# Fitting a nanobody to a CRISPR-associated protein

Our target was a bacterial CRISPR-associated protein. The site was a mostly helical surface where hydrophobic side chains lay among charged and polar ones.

Here was the target sequence: MKLFLFFSHKLTDEQIIDAKNSLKISEFVNLPSDLQANFSQVPAEFGENELLNYAKSFFEYLDKNAKSEDFALIQGDFGLTFLLVKFCLENDITPLYATTKRDVVINENGLKTSIFKHVKFRKYVI

And here was the starting binder, a nanobody of 124 residues: QVQLVESGGGLVQAGGSLRLSCAASRYTFMFGTMAWFRRAPGKEREFVAAIKWYEDSTYYADSVKGRFTISRDHAKNTVSLQMNSLRPEDTAVYYCAIGRLSGPPTLEESMRYWGQGTRVTVSA

Predicted starting complex, target first:
Amino acid sequence: MKLFLFFSHKLTDEQIIDAKNSLKISEFVNLPSDLQANFSQVPAEFGENELLNYAKSFFEYLDKNAKSEDFALIQGDFGLTFLLVKFCLENDITPLYATTKRDVVINENGLKTSIFKHVKFRKYVI
Amino acid sequence: QVQLVESGGGLVQAGGSLRLSCAASRYTFMFGTMAWFRRAPGKEREFVAAIKWYEDSTYYADSVKGRFTISRDHAKNTVSLQMNSLRPEDTAVYYCAIGRLSGPPTLEESMRYWGQGTRVTVSA
């Protein structure tokens, strides 16, 4: 099973291990560079029709490259995320997001800093 | 879990019209591929029509092209098949189906959910 990454960060080692163990992922699929750029930079001025048209290239990508029972990690612009989640649910692709827990640690300079530790992949539910 | 229910079948004279409808439970048909297939007595199930939302594309079997129209209604969450200029050879049980993400929308093996069917009889 593939995990499609609609995600602007690299997966941590803990996330990779969890995906393999709990979801039985065998392949992690990054977006092509042009789609990744568009996913990360949704224009703030877009209205609803422009956003729907913007989403079509991602739908076409999934149509060509995904199969039913594949997974998608989707964390980005709220509007585009919603459209991708609906597309996945209607096509038997399981849309997910990662949950994290904030820890405060003291770095080597004595300053407080936050780290975010992976907890689980959670399904979008409707 | 997903249930498809066809309606609108019946008996009609040749040259007449019928409108079939397919309703789905538990899902909205916003981005899905939806299709109609039919099985005539003594024959294998065959493709009739399909529609893809995100491409806004329709597909028809040659035998029904120009006579049948597939459409969908997002507000009612239904897919319809308008059947005009009906012929006796259109007599069949008609099935609504939802297609898989991958695969041609015209192939039976590309379908993942099926309705129970509605009977259409076209008398001479």

Numbering ran sequentially along each chain, with no antibody scheme, and the binder's three recognition loops went by their usual names, CDR1, CDR2 and CDR3. Nobody measured binding; every structure and outcome came from a computer prediction. In each trial, a script mutated the best design so far, the parent. At the outset, the model could not place the binder reliably on the target.

## 1. Arg112 to Tyr

We began in CDR3, where Arg112 to Tyr traded a positive charge for an aromatic ring. What the arginine touched was unknown. Following this mutation, the target was predicted to be bound worse than by the parent, so arginine stayed. The placement remained uncertain, leaving no contacts to explain why.

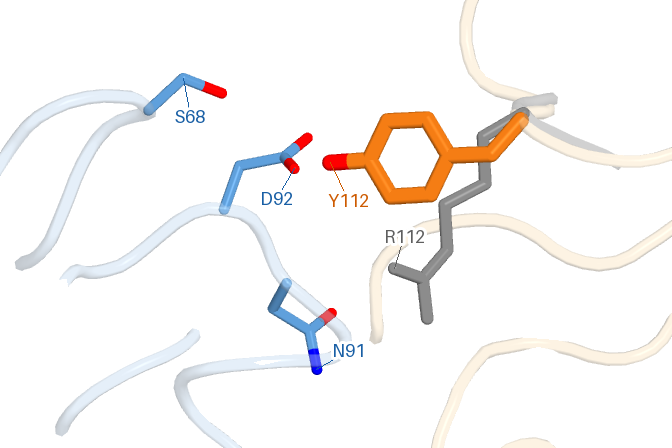
Arg112 to Tyr, with the old side chain overlaid in gray, the new one in orange, and target Ser68, Asn91 and Asp92 in blue. These views use one predicted model apiece and draw its polar contacts as dashes; some don't hold up in repeat predictions, and the text doesn't count them.

## 2. Ser102 to Leu

Ser102 to Leu put a hydrophobic branch in place of a small CDR3 hydroxyl with no known partner. The model said binding was about unchanged. It still found no dependable orientation, and the parent stood.

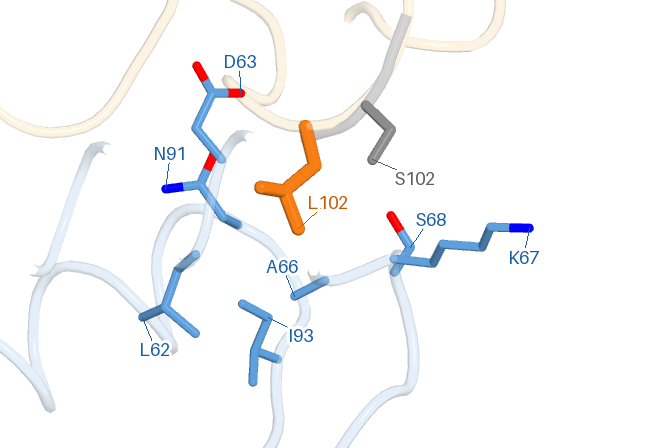
Ser102 to Leu, with target Asp63, Lys67 and Ser68.

## 3. Leu101 to Asn

Next door, Leu101 to Asn made a hydrophobic residue polar, its contacts likewise unknown. The asparagine form was predicted to grip the target about as tightly as the parent. Neither residue gave a settled interface, and leucine remained.

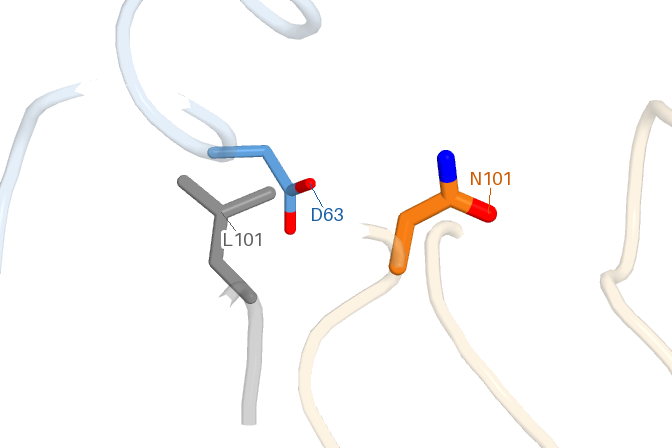
Leu101 to Asn, overlaid beside target Asp63.

## 4. Tyr27 to Leu

Over in CDR1, Tyr27 to Leu removed a ring and hydroxyl whose partners could not be assigned. Carrying it, the binder was expected to bind worse than the parent, so it was dropped. The tyrosine may have contributed something, but the structures were too uncertain to say what.

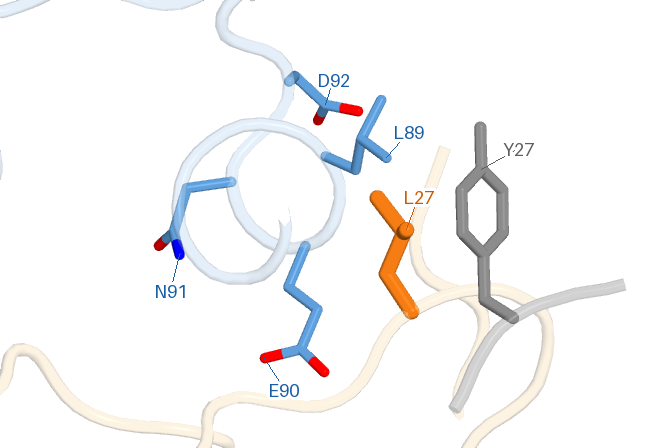
Tyr27 to Leu, with target Leu89, Glu90, Asn91 and Asp92.

## 5. Arg100 to Lys and Arg112 to Asn

Two CDR3 arginines, neither with established contacts, changed together: Arg100 to Lys kept its charge, while Arg112 to Asn became neutral. Against the target, this variant showed a computed loss in affinity and was set aside. With the binder still unplaced, we could not blame either mutation alone.

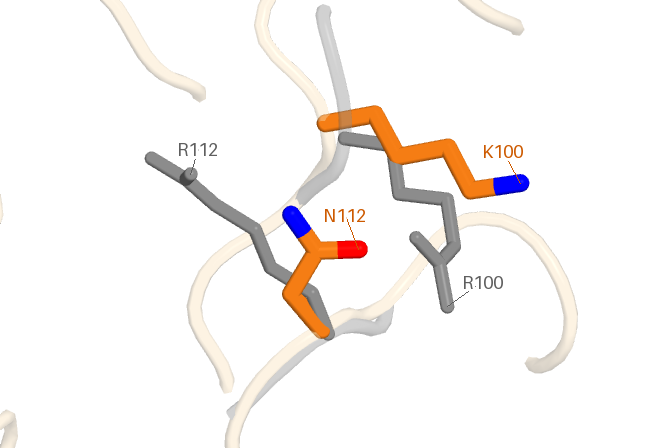
Arg100 to Lys and Arg112 to Asn, overlaid, with no target residue near enough to draw.

## 6. Tyr54 to Phe and Leu101 to Phe

Tyr54 to Phe removed a hydroxyl in CDR2, and Leu101 to Phe added a ring in CDR3. Neither old residue had known partners. Following these mutations, the target was predicted to be bound better, and this design became the parent.

Now we had an interface to read. The binder's Phe54 rested against target Lys56 and Phe59, while its Phe101 met target Phe59, Glu60, Asp63 and Phe87. Covering the target's aromatic patch with nonpolar rings probably helped, though the credit belonged to the pair.

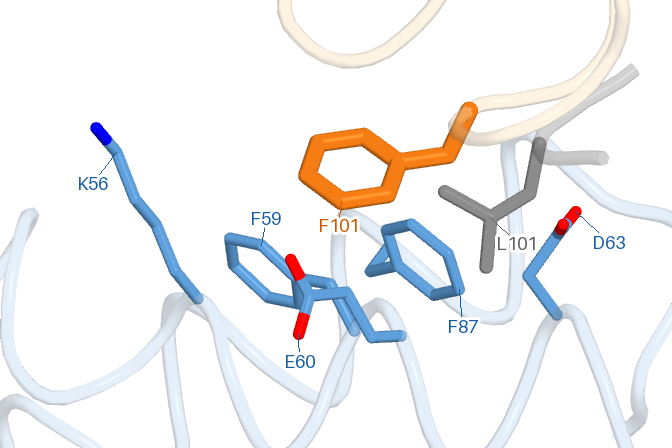
Leu101 to Phe, overlaid among target Lys56, Phe59, Glu60, Asp63 and Phe87.

## 7. Tyr27 to Pro

Tyr27 to Pro replaced a CDR1 ring that lay against target Leu89, Glu90 and Ile126 and hydrogen-bonded to the Leu89 backbone. The model said the interface was about as strong as before, and we kept the parent.

Proline made no lasting contact, and the binder's Trp53 and Arg112 stopped packing against target Leu52 and Asn91, respectively. Binder Thr28, however, settled onto target Glu90, perhaps compensating.

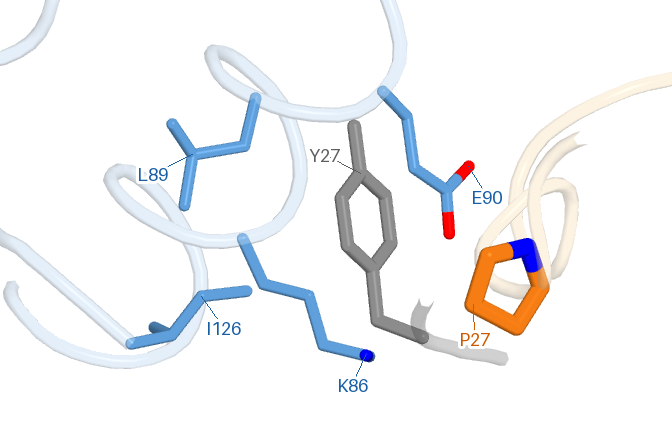
Tyr27 to Pro, with target Lys86, Leu89, Glu90 and Ile126.

## 8. Arg26 to Phe and Thr28 to His

Also in CDR1 came Arg26 to Phe and Thr28 to His. The arginine had no regular partner; the threonine hydrogen-bonded to target Lys86 through both backbone and side chain. This form was predicted to grip about as tightly, and was not adopted.

Phe26 found no partner either, and His28 kept only the backbone bond. Elsewhere, binder Arg112 gained a salt bridge to target Asp92, while binder Trp53 left target Leu52. Gains and losses may have cancelled.

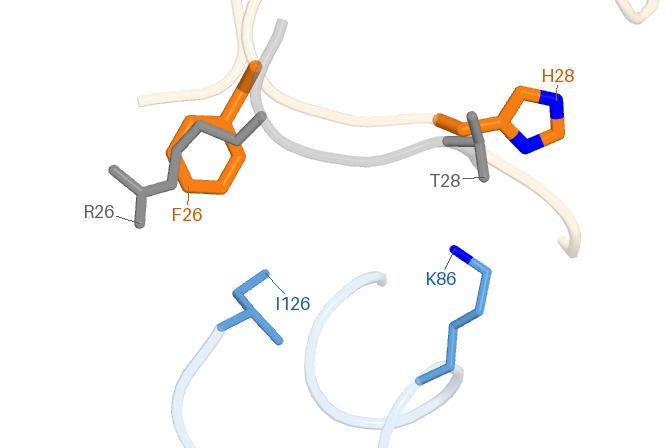
Arg26 to Phe and Thr28 to His, with target Lys86 and Ile126.

## 9. Phe54 to Leu and Ser102 to Arg

Phe54 to Leu changed the ring against target Lys56 and Phe59, and Ser102 to Arg changed a residue whose backbone and hydroxyl both bonded to target Asp63. Carrying both, the binder was modelled as binding worse than the parent, which stayed.

The variant no longer had a reliable position. Leucine may have covered less surface, or arginine may have been too long for serine's place despite its complementary charge.

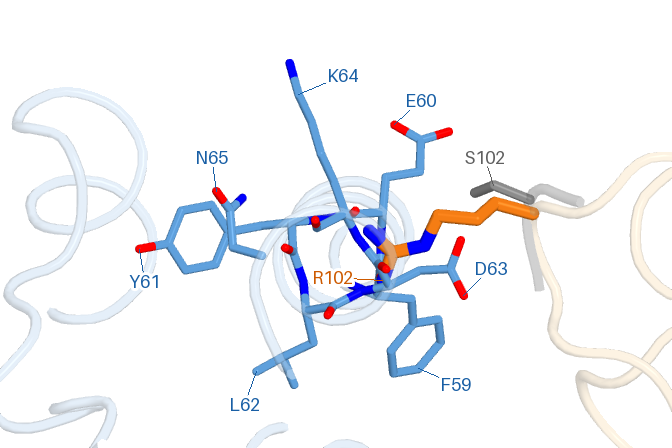
Ser102 to Arg, overlaid on the parent's pose near target Glu60, Asp63 and Lys64.

## 10. Phe101 to Arg

Phe101 to Arg put a charge where a CDR3 ring had touched target Phe59, Glu60, Asp63 and Phe87. The prediction for this variant was a large loss in affinity, so phenylalanine stayed. The orientation became uncertain too. Apparently, the nearby acids could not repay the loss of packing against the target's rings.

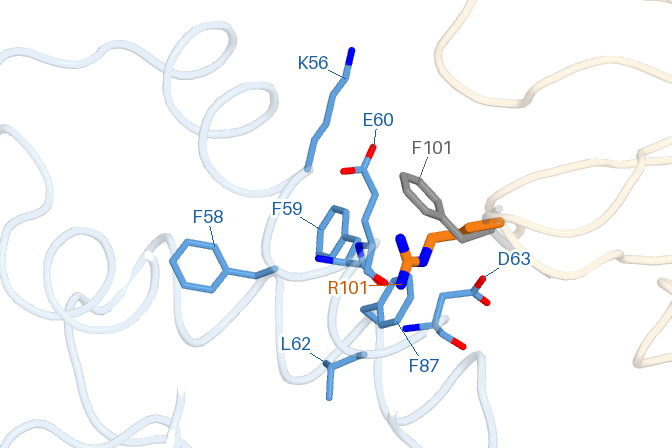
Phe101 to Arg, overlaid on the parent's pose among target Phe59, Glu60, Asp63 and Phe87.

## 11. Phe31 to Val

Phe31 to Val shrank a CDR1 residue that nestled among target Phe59, Lys86, Phe87 and Glu90, its backbone bonded to Glu90. Following this mutation, the target was expected to be bound worse, and the parent stood. The model could not place the variant securely; valine was probably too short to fill the ring's space.

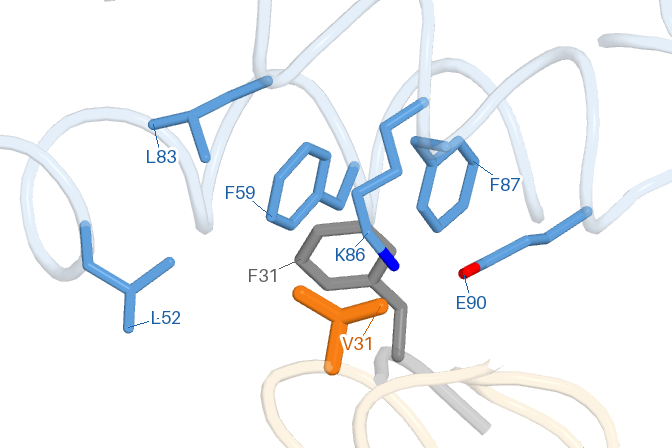
Phe31 to Val, with target Phe59, Lys86, Phe87 and Glu90.

## 12. Gly32 to Val

Gly32 to Val added a side chain where CDR1 only grazed target Glu90. The model said this strengthened the interface, giving us a new parent.

Valine itself still just brushed Glu90. Around it, binder Tyr27 gained hydrogen bonds to target Lys86 and Glu90, and the Phe31 backbone gained one to target Asn91. Meanwhile, the binder lost Phe31's packing against Glu90, Trp53's against Leu52, and Arg100's bond to the Asp63 backbone. Replacing flexible glycine plausibly helped by reshaping or stiffening the loop.

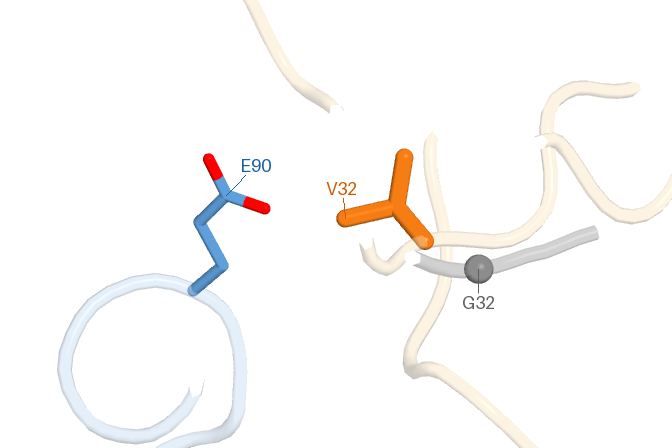
Gly32 to Val, beside target Glu90.

## 13. Phe54 to Trp

Phe54 to Trp enlarged the CDR2 ring that now touched target Leu52, Lys56 and Phe59. The tryptophan form was predicted to grip less tightly and was dropped. It reached only Lys56, and binder Tyr27 lost its hold on target Lys86 and Glu90. The larger ring seemed to fit this hydrophobic patch poorly.

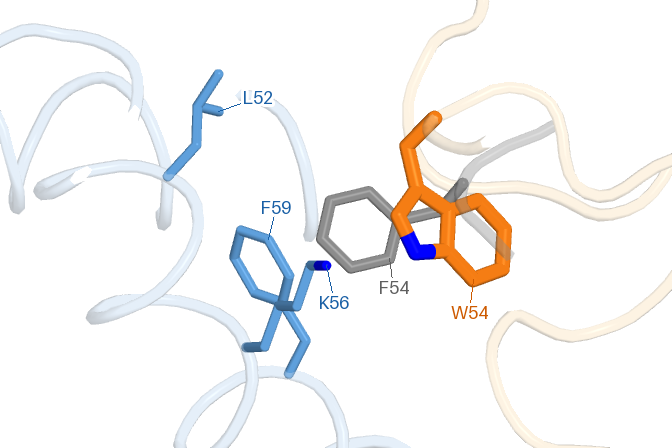
Phe54 to Trp, with target Leu52, Lys56 and Phe59.

## 14. Trp53 to Leu

Trp53 to Leu trimmed a CDR2 residue that had no persistent target contact in this parent. Carrying it, the binder was predicted to bind far better, and it became the parent.

Leucine made no steady contact either. Instead, binder Tyr27 gained packing against target Leu89 while losing its bonds to Lys86 and Glu90, and binder Phe31 and Val32 closed onto Glu90. Removing bulk may have let CDR1 seat better, though the contacts hardly explained so large a gain.

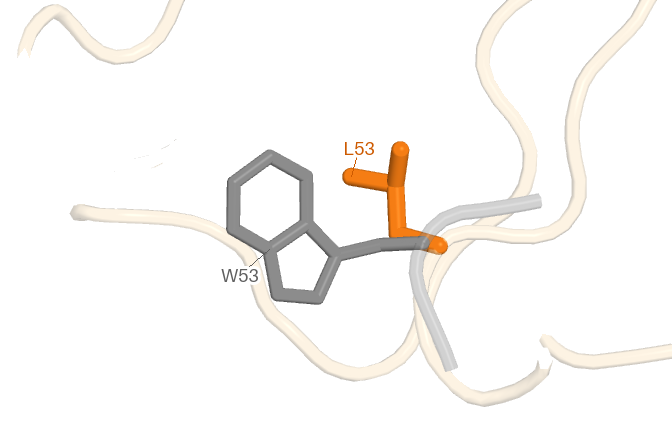
Trp53 to Leu, with no target residue near enough to draw.

## 15. Phe31 to Arg and Arg112 to Ile

Phe31 to Arg replaced the ring beside target Phe59 and Phe87. Arg112 to Ile replaced a side chain that bonded to the target's Glu90 backbone, lay against Asn91 and formed a salt bridge with Asp92. This variant showed a large computed loss in affinity and was discarded.

No trustworthy placement survived. Charge on a hydrophobic patch, the missing salt bridge, or both could have been responsible.

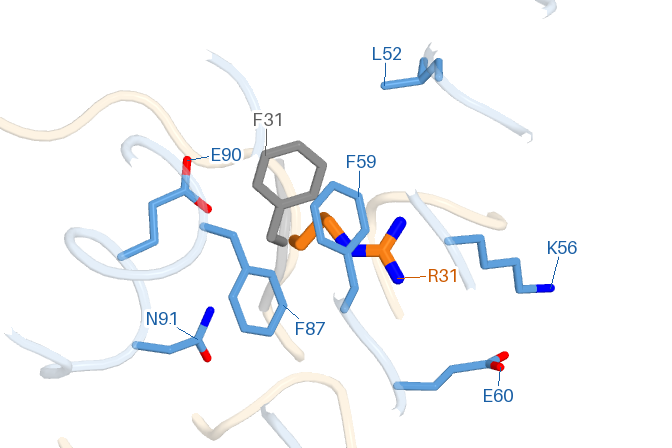
Phe31 to Arg, overlaid on the parent's pose among target Phe59, Phe87, Glu90 and Asn91.

## 16. Met30 to Arg and Phe31 to Trp

Met30 to Arg and Phe31 to Trp changed CDR1 neighbours. The methionine leaned on target Lys86, and the phenylalanine on target Phe59, Lys86, Phe87 and Glu90. Following both mutations, the target was predicted to be bound worse, so the parent stayed.

Trp31 kept the old ring's contacts, and both new residues reached target Leu52. But Arg30 left Lys86, binder Phe54 lost target Lys56 and Phe59, and binder Arg100 lost its bond to the target's Asp63 backbone. Added bulk may have displaced the other loops.

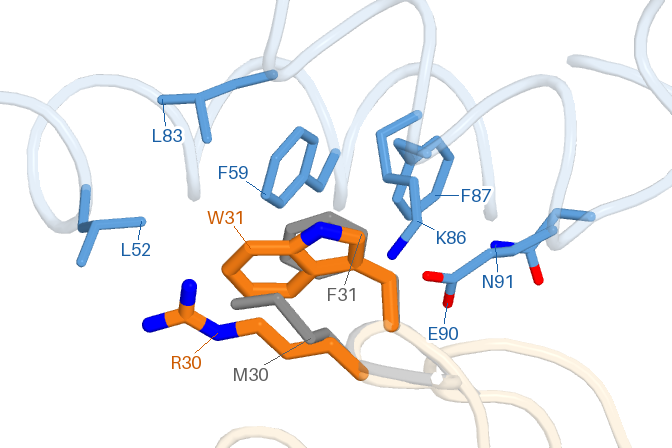
Met30 to Arg and Phe31 to Trp, with target Leu52, Phe59, Lys86 and Phe87.

## 17. Arg112 to Gln

Arg112 to Gln put a shorter, neutral side chain where CDR3 engaged target Glu90, Asn91 and Asp92. The model said this weakened the interface, so arginine stayed. Glutamine merely skimmed target Ser68 and Asp92, suggesting that reach and charge mattered. That fitted the earlier predicted losses whenever this arginine was replaced.

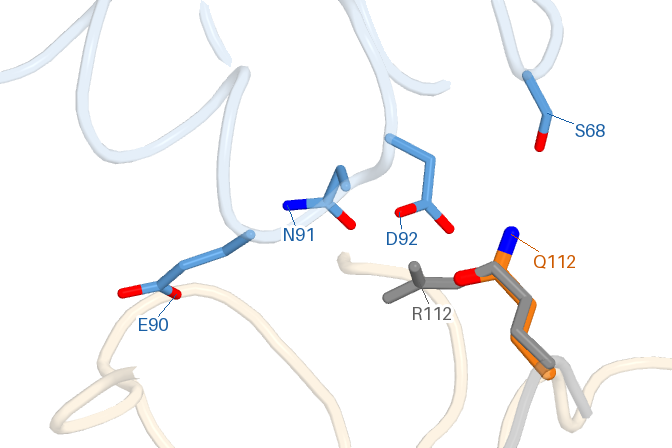
Arg112 to Gln, with target Ser68, Glu90, Asn91 and Asp92.

## 18. Phe31 to Tyr

Phe31 to Tyr added a hydroxyl to the ring among target Phe59, Lys86, Phe87 and Glu90. The tyrosine form was predicted to grip about as tightly, and the parent stood. Tyrosine preserved that packing and the backbone bonds to Glu90 and Asn91, although binder Met30 slipped off Lys86. The shared ring was probably what counted.

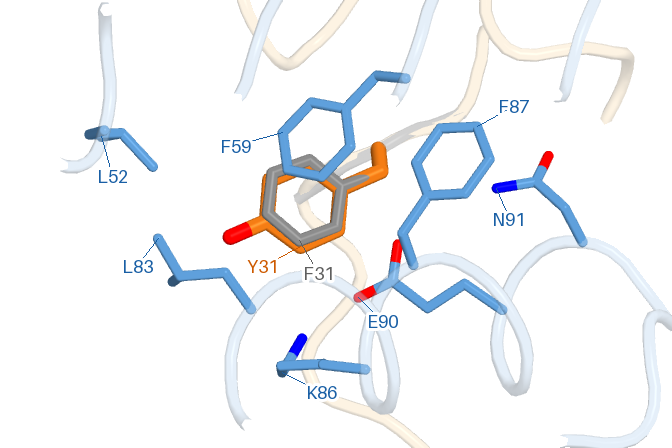
Phe31 to Tyr, with target Phe59, Lys86, Phe87, Glu90 and Asn91.

## What this target wanted

The best design came from trial 14 and carried Gly32 to Val, Trp53 to Leu, Tyr54 to Phe and Leu101 to Phe. It was predicted to bind far better than the start, with a confidently modelled interface.

Here was its sequence: QVQLVESGGGLVQAGGSLRLSCAASRYTFMFVTMAWFRRAPGKEREFVAAIKLFEDSTYYADSVKGRFTISRDHAKNTVSLQMNSLRPEDTAVYYCAIGRFSGPPTLEESMRYWGQGTRVTVSA

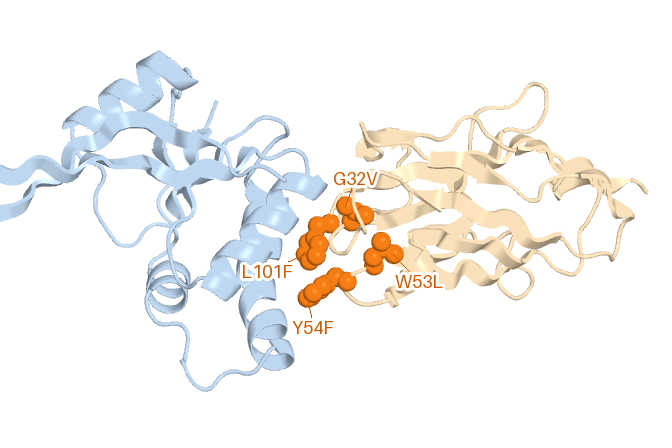
The whole final complex, with the target pale blue, the binder pale orange and the mutated side chains as orange spheres.

So what did the predictions favor? At the centre, they favored a six-membered aromatic ring from each binder loop, at positions 31, 54 and 101, gathered over the patch formed by target Phe59 and Phe87. Phenylalanine suited all three, and tyrosine also served at 31.

Around that core, they favored polar partners for the target's acids. Binder Arg100 and Ser102 held target Asp63, binder Arg112 and Tyr113 held target Asp92, and the CDR1 backbone bonded to target Lys86, Glu90 and Asn91. Valine at binder position 32 and leucine at 53 helped, probably through loop seating, while positions 26 to 28 tolerated some change once the interface had formed.

The predictions argued against shrinking or charging the central rings, enlarging them to tryptophan, or giving up the binder's Arg112, although some of that evidence came from paired mutations. They favored rings that fitted the hydrophobic centre, with long, positive side chains kept for the acidic rim.